# Editing a nanobody against a bacterial thioredoxin-like protein

The starting design is a 123-residue nanobody that meets its target, a bacterial thioredoxin-like fold domain-containing protein, mainly through its CDR3 loop. Every structure here, and every effect on binding, is a computed prediction and not a measurement.

Target sequence: MKIELYRTILCPRCLLVSRALQKIVAHSPHLELETIEVATNLMRTRKAGIKTVPTIKIGNDVLTGLILTPRMIHRFIEKHLQDNDSGPT

Starting nanobody: QVQLVESGGGLVQAGGSLRLSCAASGATASRVSITWFRQAPGKEREFVAAVSWNGGITTYLPSVKGRFTISRDNAKNTVYLQMSSLKPEDTAVYYCGGYYRDESGGGELYYYWGQGTQVTVSS

The two are predicted to dock like this:
């Protein structure tokens, strides 16, 4: 399952989310993390409808907010794990 | 609505110094955090240094730390990159980029880029 993190430099909130995602992915071989630096990927970010950081995207679903706690991140990922075990083709 | 204009590039001998400026203008220019990137021919754009809009946070690419200093003059809305002990490897087009977070609108980000300024370090 591919997880996308939209982030930018000089963003303490982004650093916390990145650390949480890296820890989760390290323990789950079925998860893949891609980090998108918004400053150098403005077109991709706009096409994805991303207006703020940090934002986590799985498929067409996004998790964003002022504070993204590890529990919120875990719940968001778990919501999508059952769907990805079926593996759409 | 922010415009960024780089200046101060040029040709300098190795070991020399240059000071780059990034002048910000527009309604929210005082709230823009500034990042310097550089791009050498045939290479990807590389982060160099950044300073937050309030001047409280700075960070540097490890290979320039101790040689480059980023600073901010809020009265002029201008960010400086003081480059010292320049090496041929520092030759690149230097770009200032900025971002503004609109806290009144749920934290929406706006990004701005300057046109770039050439720095050439000769041996």
């Amino acid at each position: 399952m591919k997880i996308e993190l939209y982030r930018t430099i000089l963003c303490p909130r982004c650093l916390l989310v990145s650390r949480a995602l890296q820890k989760i992915v390290a323990h789950s071989p079925h998860l893949e993390l891609e980090t998108i630096e918004v400053a150098t990927n403005l077109m991709r970010t706009r096409k994805a409808g991303i207006k703020t950081v940090p934002t986590i995207k799985i498929g067409n679903d996004v998790l964003t907010g002022l504070i993204l706690t590890p529990r919120m991140i875990h719940r968001f990922i778990e919501k999508h794990l059952q769907d990805n075990d079926s593996g759409p083709t | 609505q922010v415009q960024l204009v780089e200046s101060g590039g040029g040709l300098v001998q190795a070991g020399g110094s240059l000071r780059l400026s990034c002048a910000a203008s527009g309604a929210t220019a005082s709230r823009v955090s500034i990042t310097w990137f550089r791009q050498a021919p045939g290479k990807e754009r590389e982060f160099v240094a950044a300073v937050s809009w309030n001047g409280g946070i700075t960070t540097y690419l490890p290979s320039v730390k101790g040689r480059f200093t980023i600073s901010r003059d809020n009265a002029k809305n201008t960010v400086y990159l003081q480059m010292s002990s320049l090496k041929p490897e520092d030759t690149a087009v230097y770009y200032c980029g900025g971002y503004y977070r609109d806290e009144s609108g749920g934290g929406e980000l706006y990004y701005y880029w300057g046109q770039g300024t050439q720095v050439t370090v000769s041996s």

Residues are numbered sequentially along each chain, not by an antibody scheme. CDR3 reaches the target's loop residues Thr8, Leu10 and Lys51 to Val53, along with the helical Val38, Ala39 and Leu42, and its Glu103 forms a salt bridge with target Arg13. CDR2 rests on target Leu10, while the nanobody's framework residues Phe37, Phe47 and Trp113 meet target Thr40, Ile9 and Ala39, respectively.

Each variant edits the running best and is compared with it.

## Gly107→Ser/Leu109→Val

In CDR3, the backbone of Gly107 hydrogen-bonds to target Thr52, while Leu109 pairs backbones with target Lys51 and leans on Val53. Changing both brings a predicted loss. No reliable pose emerges, and neither edit can be blamed alone.

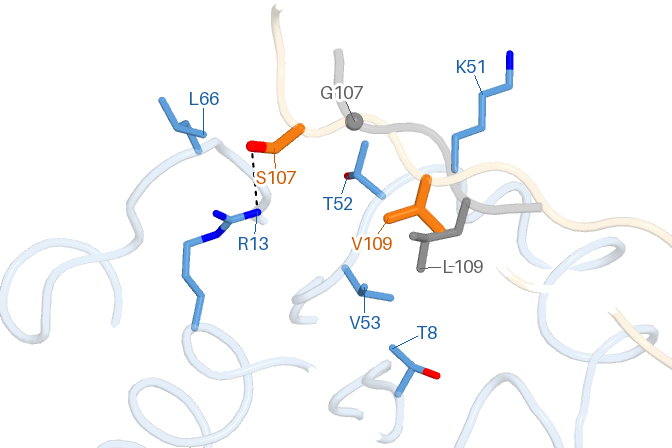
Gly107→Ser/Leu109→Val near target Lys51, Thr52 and Val53, with old side chains gray, new ones orange and target residues blue. Only one of the repeated predictions is pictured each time, with dashes for its possible hydrogen bonds; only those that persist from model to model count as bonds in the text.

## Tyr111→Val

Tyr111 in CDR3 hydrogen-bonds to target Thr8 and lies against Val38, Ala39 and Leu42. With valine, the modelled interface deteriorates. The pose becomes uncertain, plausibly because valine has neither the ring's reach nor its hydroxyl.

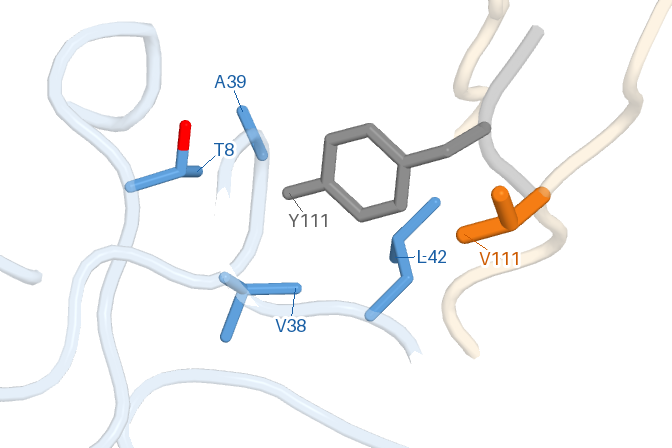
Tyr111→Val with target Thr8, Val38, Ala39 and Leu42.

## Val51→Leu

Val51 in CDR2 only grazes target Leu10. Predicted affinity is essentially unchanged, and the edit is not kept. Leucine makes the same glancing contact, so its extra carbon seems to add nothing.

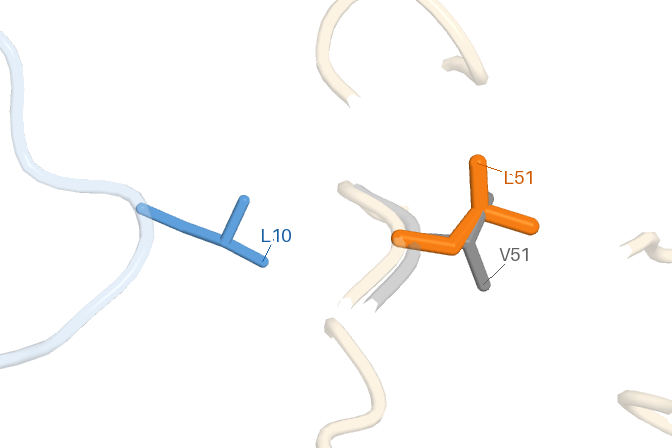
Val51→Leu beside target Leu10.

## Ser33→Asn

Ser33 in CDR1 also brushes target Leu10. Asparagine gives a predicted gain, and this variant becomes the running best. The new side chain sits lightly by target Ile9, too faint a contact to explain the result. Other contacts shift as well, suggesting that the nanobody settles somewhat differently on the target.

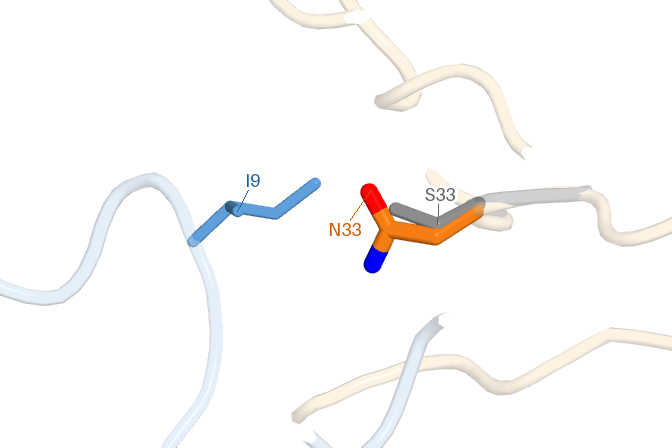
Ser33→Asn beside target Ile9, with the two binders superimposed.

## Ala50→Ser

In the running best, Ala50 of CDR2 just reaches target Ala39. The serine variant is inferior by the score. It has no dependable pose to inspect, though a hydroxyl may be poorly suited to this nonpolar spot.

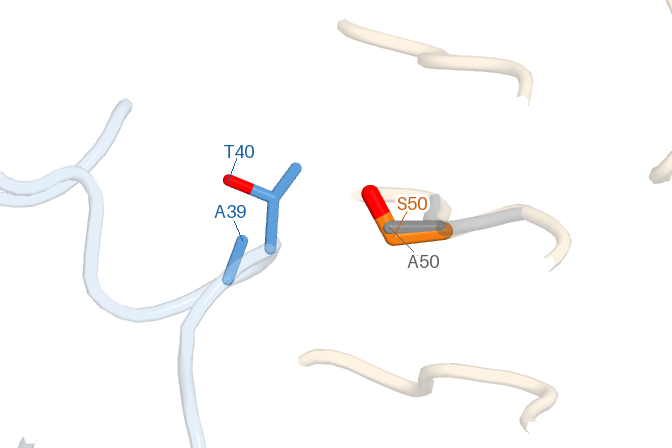
Ala50→Ser near target Ala39 and Thr40, with the two binders superimposed.

## Tyr111→Val with Asn33 in place

CDR3's Tyr111 now rests on target Leu42 and Arg46 and hydrogen-bonds to the backbone of Ile50. This time valine causes a large predicted loss. Again no pose is trustworthy. In both arrangements tyrosine supplies broad packing and a hydrogen bond, which a short aliphatic side chain probably cannot replace.

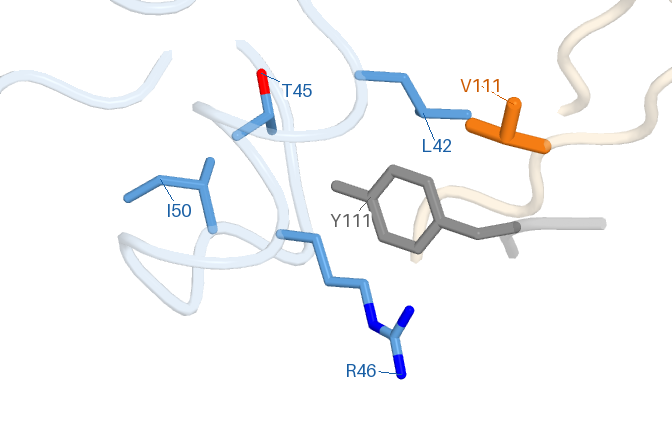
Tyr111→Val with target Leu42, Thr45, Arg46 and Ile50.

## Arg101→Leu

Arg101 in CDR3 lies against target Val53, with its positive charge close to that of target Arg13. Predicted affinity rises sharply with leucine, giving a new running best. Leucine makes only light contact with target Thr8, Cys11 and Val53. The benefit likely comes from removing charge repulsion while placing a nonpolar group in a largely nonpolar recess.

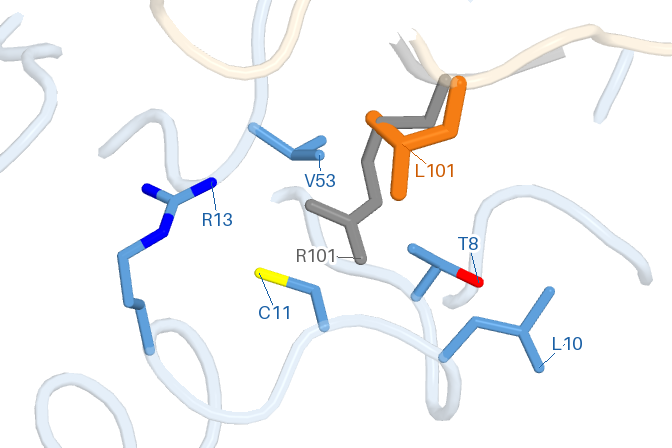
Arg101→Leu among target Thr8, Cys11, Arg13 and Val53.

## Ile57→Trp/Glu108→Lys

Ile57 in CDR2 sits on target Ile9 and Leu10, and Glu108 in CDR3 skims target Lys51 and Thr52. The modelled interface improves, and both edits are carried forward. Trp57 spans target Ile9 and Ala39, Lys108 remains peripheral, and the nanobody's Thr59 loses its contact with target Thr40. The broad indole ring is a plausible contributor, but the two effects cannot be separated.

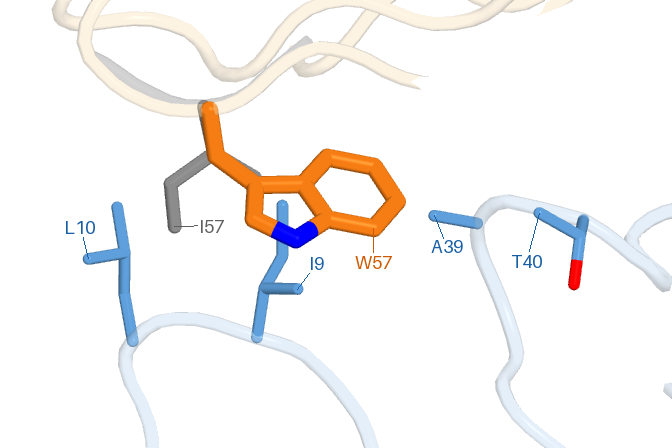
Ile57→Trp with target Ile9, Leu10, Ala39 and Thr40.

## Tyr99→Leu

Tyr99 in CDR3 hydrogen-bonds to target Thr8 and nestles against Thr8, Val38, Ala39 and Leu42. Leucine produces a predicted loss. It keeps the three helix contacts but lets go of Thr8, the likely cost. Elsewhere, the nanobody's Trp53 leaves target Leu10 and its Trp113 leaves target Arg46, and new contacts with target Cys11, Glu37 and Thr52 do not compensate.

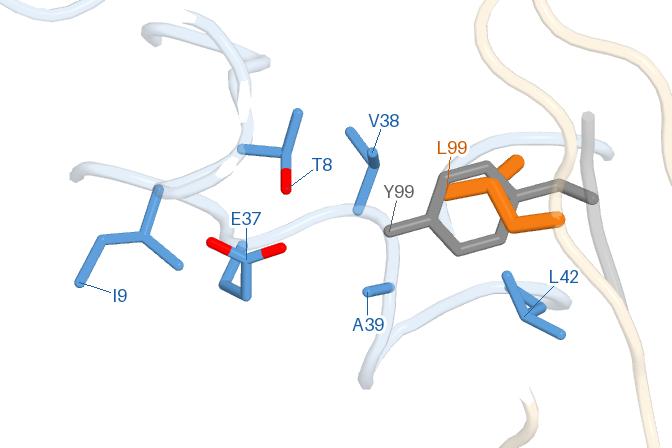
Tyr99→Leu with target Thr8, Val38, Ala39 and Leu42.

## Gly98→Ile

Gly98 in CDR3 makes only marginal contact with target Leu42. With isoleucine, predicted affinity falls steeply. The added bulk barely engages Leu42, and although the nanobody's Leu101 gains packing on target Cys11, its Leu109 and Trp113 lose theirs on target Lys51 and Leu42. A branched side chain may crowd neighbouring residues out of position.

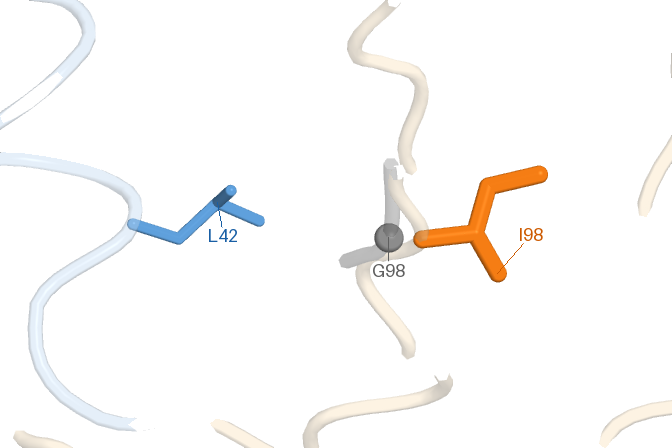
Gly98→Ile beside target Leu42.

## Gly98→His/Leu101→Phe

These edits put rings at two CDR3 positions: Gly98, at the edge of target Leu42, and Leu101, now seated on target Val53. The variant is far inferior by the score. It yields no convincing pose. Crowding is possible at either site, so phenylalanine cannot be judged on its own.

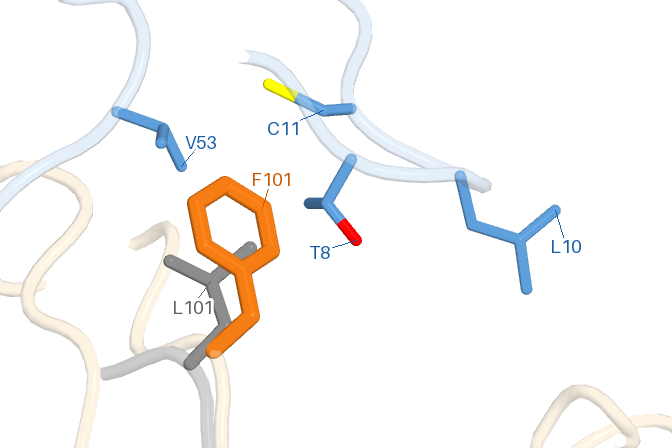
Leu101→Phe among target Thr8, Leu10, Cys11 and Val53.

## Gly98→Thr

Here Gly98, still just touching target Leu42, takes a smaller, polar side chain. The modelled interface deteriorates markedly. Threonine hardly meets Leu42, and the nanobody's Lys108 gains a contact with target Thr52, neither of which explains the loss. Like isoleucine, threonine branches right next to the backbone, which this position may not accommodate.

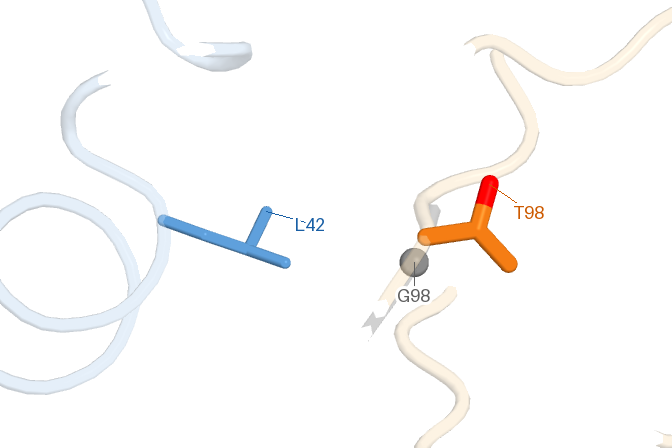
Gly98→Thr beside target Leu42.

## Gly106→Arg

Gly106 in CDR3 passes lightly by target Arg13, Thr52, Val53 and Leu66. Arginine is about level by the score, so the running best stands. It lies against target Leu66, and the nanobody's Leu101 picks up target Cys11. There seems to be room here, but added contacts need not bring a predicted gain.

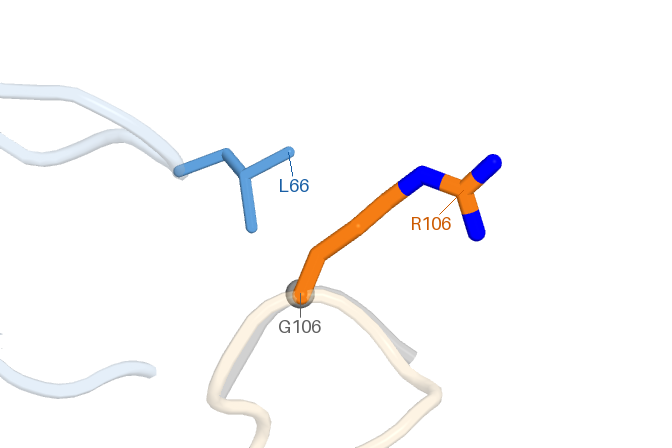
Gly106→Arg beside target Leu66.

## Tyr99→Ile

This edit returns to Tyr99, with its hydrogen bond to target Thr8 and its packing on Thr8, Val38, Ala39 and Leu42. Predicted affinity falls. Isoleucine touches all four residues but cannot make the hydrogen bond, and the nanobody's Trp113 again leaves target Arg46. Together with the leucine variant, this suggests that hydrophobic contact alone cannot replace tyrosine's ring and hydroxyl.

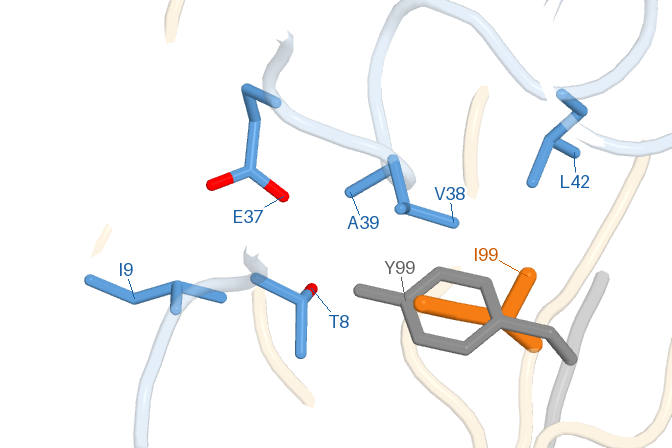
Tyr99→Ile with target Thr8, Val38, Ala39 and Leu42.

## Gly107→Arg

In the running best, Gly107 of CDR3 forms a backbone-to-backbone hydrogen bond with target Val53. Arginine leads to a predicted loss. That bond disappears, and the new side chain presses against target Arg13. Both the broken pairing and the meeting of two positive charges probably count against it.

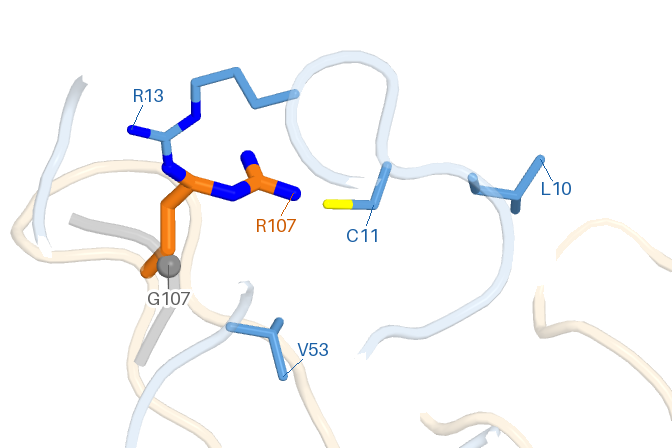
Gly107→Arg near target Arg13 and Val53.

## Asn33→Asp

Asn33 in CDR1 makes its faint contact with target Ile9. Swapping its amide for a carboxylate causes a large predicted loss. Aspartate holds no stable target contact. The nanobody's Tyr99 loses its hydrogen bond to target Thr8 and its Leu109 stops packing on target Lys51, while its Lys108 gains target Thr52. Since the two side chains are nearly the same shape, the new charge may be unsettling CDR3.

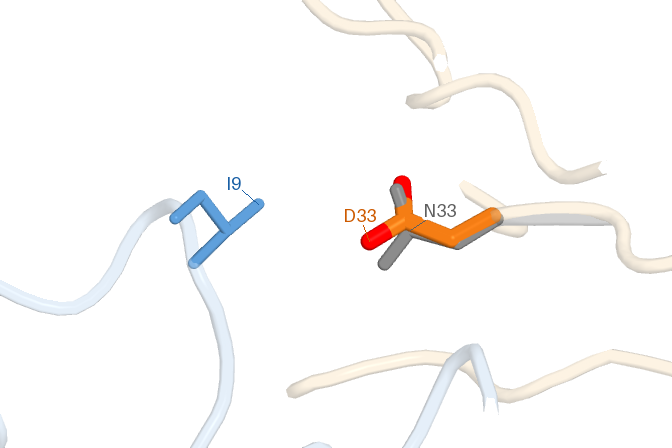
Asn33→Asp near target Ile9.

## Leu101→Gln

Leu101 in CDR3 rests on target Val53. With glutamine, the modelled interface deteriorates substantially. The Val53 contact survives, though the nanobody's Trp113 loses target Arg46. Glutamine is uncharged, so avoiding repulsion from target Arg13 appears insufficient: the site also seems to favor a nonpolar side chain.

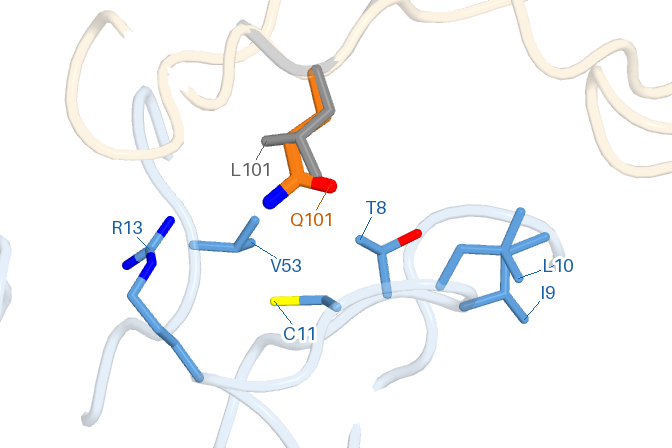
Leu101→Gln among target Thr8, Cys11, Arg13 and Val53.

## Gly98→Ala

This edit adds a single methyl group to Gly98, on the fringe of target Leu42. Predicted affinity holds roughly steady, and glycine is retained. Alanine makes the same slight contact. The position apparently has room for a methyl, whereas every larger residue tried came with a large predicted loss.

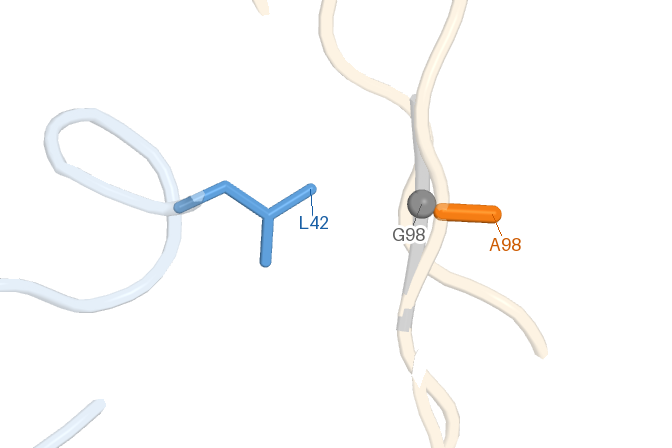
Gly98→Ala beside target Leu42.

## The final design

The best design overall carries Ser33→Asn/Ile57→Trp/Arg101→Leu/Glu108→Lys. It is far superior to the start by the score, and its interface is predicted with confidence.

Final nanobody: QVQLVESGGGLVQAGGSLRLSCAASGATASRVNITWFRQAPGKEREFVAAVSWNGGWTTYLPSVKGRFTISRDNAKNTVYLQMSSLKPEDTAVYYCGGYYLDESGGGKLYYYWGQGTQVTVSS

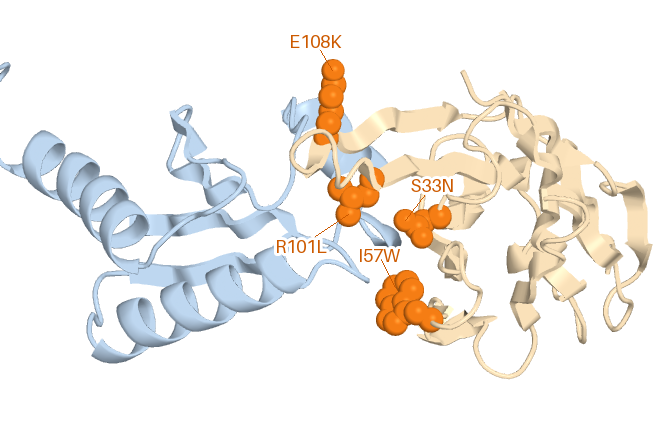
The whole final complex, with the target pale blue, the nanobody pale orange and side chains that differ from the start as orange spheres.

## What this target wants from a binder

The predictions favor aromatic side chains over the target's surface from Val38 to Arg46, with tyrosines at nanobody positions 99 and 111. Tyr99 covers target Val38, Ala39 and Leu42 while hydrogen-bonding to Thr8. Tyr111 covers target Leu42, Thr45 and Arg46 while bonding to the Ile50 backbone. The nanobody's Trp113 and Phe47 extend this surface, its Thr35 bonds to the backbone of target Ala39, and its Trp53 and Trp57 cover target Leu10 and Ile9, although none of these five was tested alone.

Along the target's loop from Lys51 to Val53, the models favor backbone pairing through the nanobody's Gly107 and Leu109, with a nonpolar leucine at 101. Nanobody position 98 does best with glycine or alanine, position 33 with neutral asparagine, and position 50 with alanine over serine. Positions 51 and 106 tolerate the edits tried, without a predicted gain.

The predictions argue against arginine at 101 or 107, where it crowds target Arg13, and against glutamine at 101, aspartate at 33, bulk at 98, or an aliphatic replacement for either key tyrosine.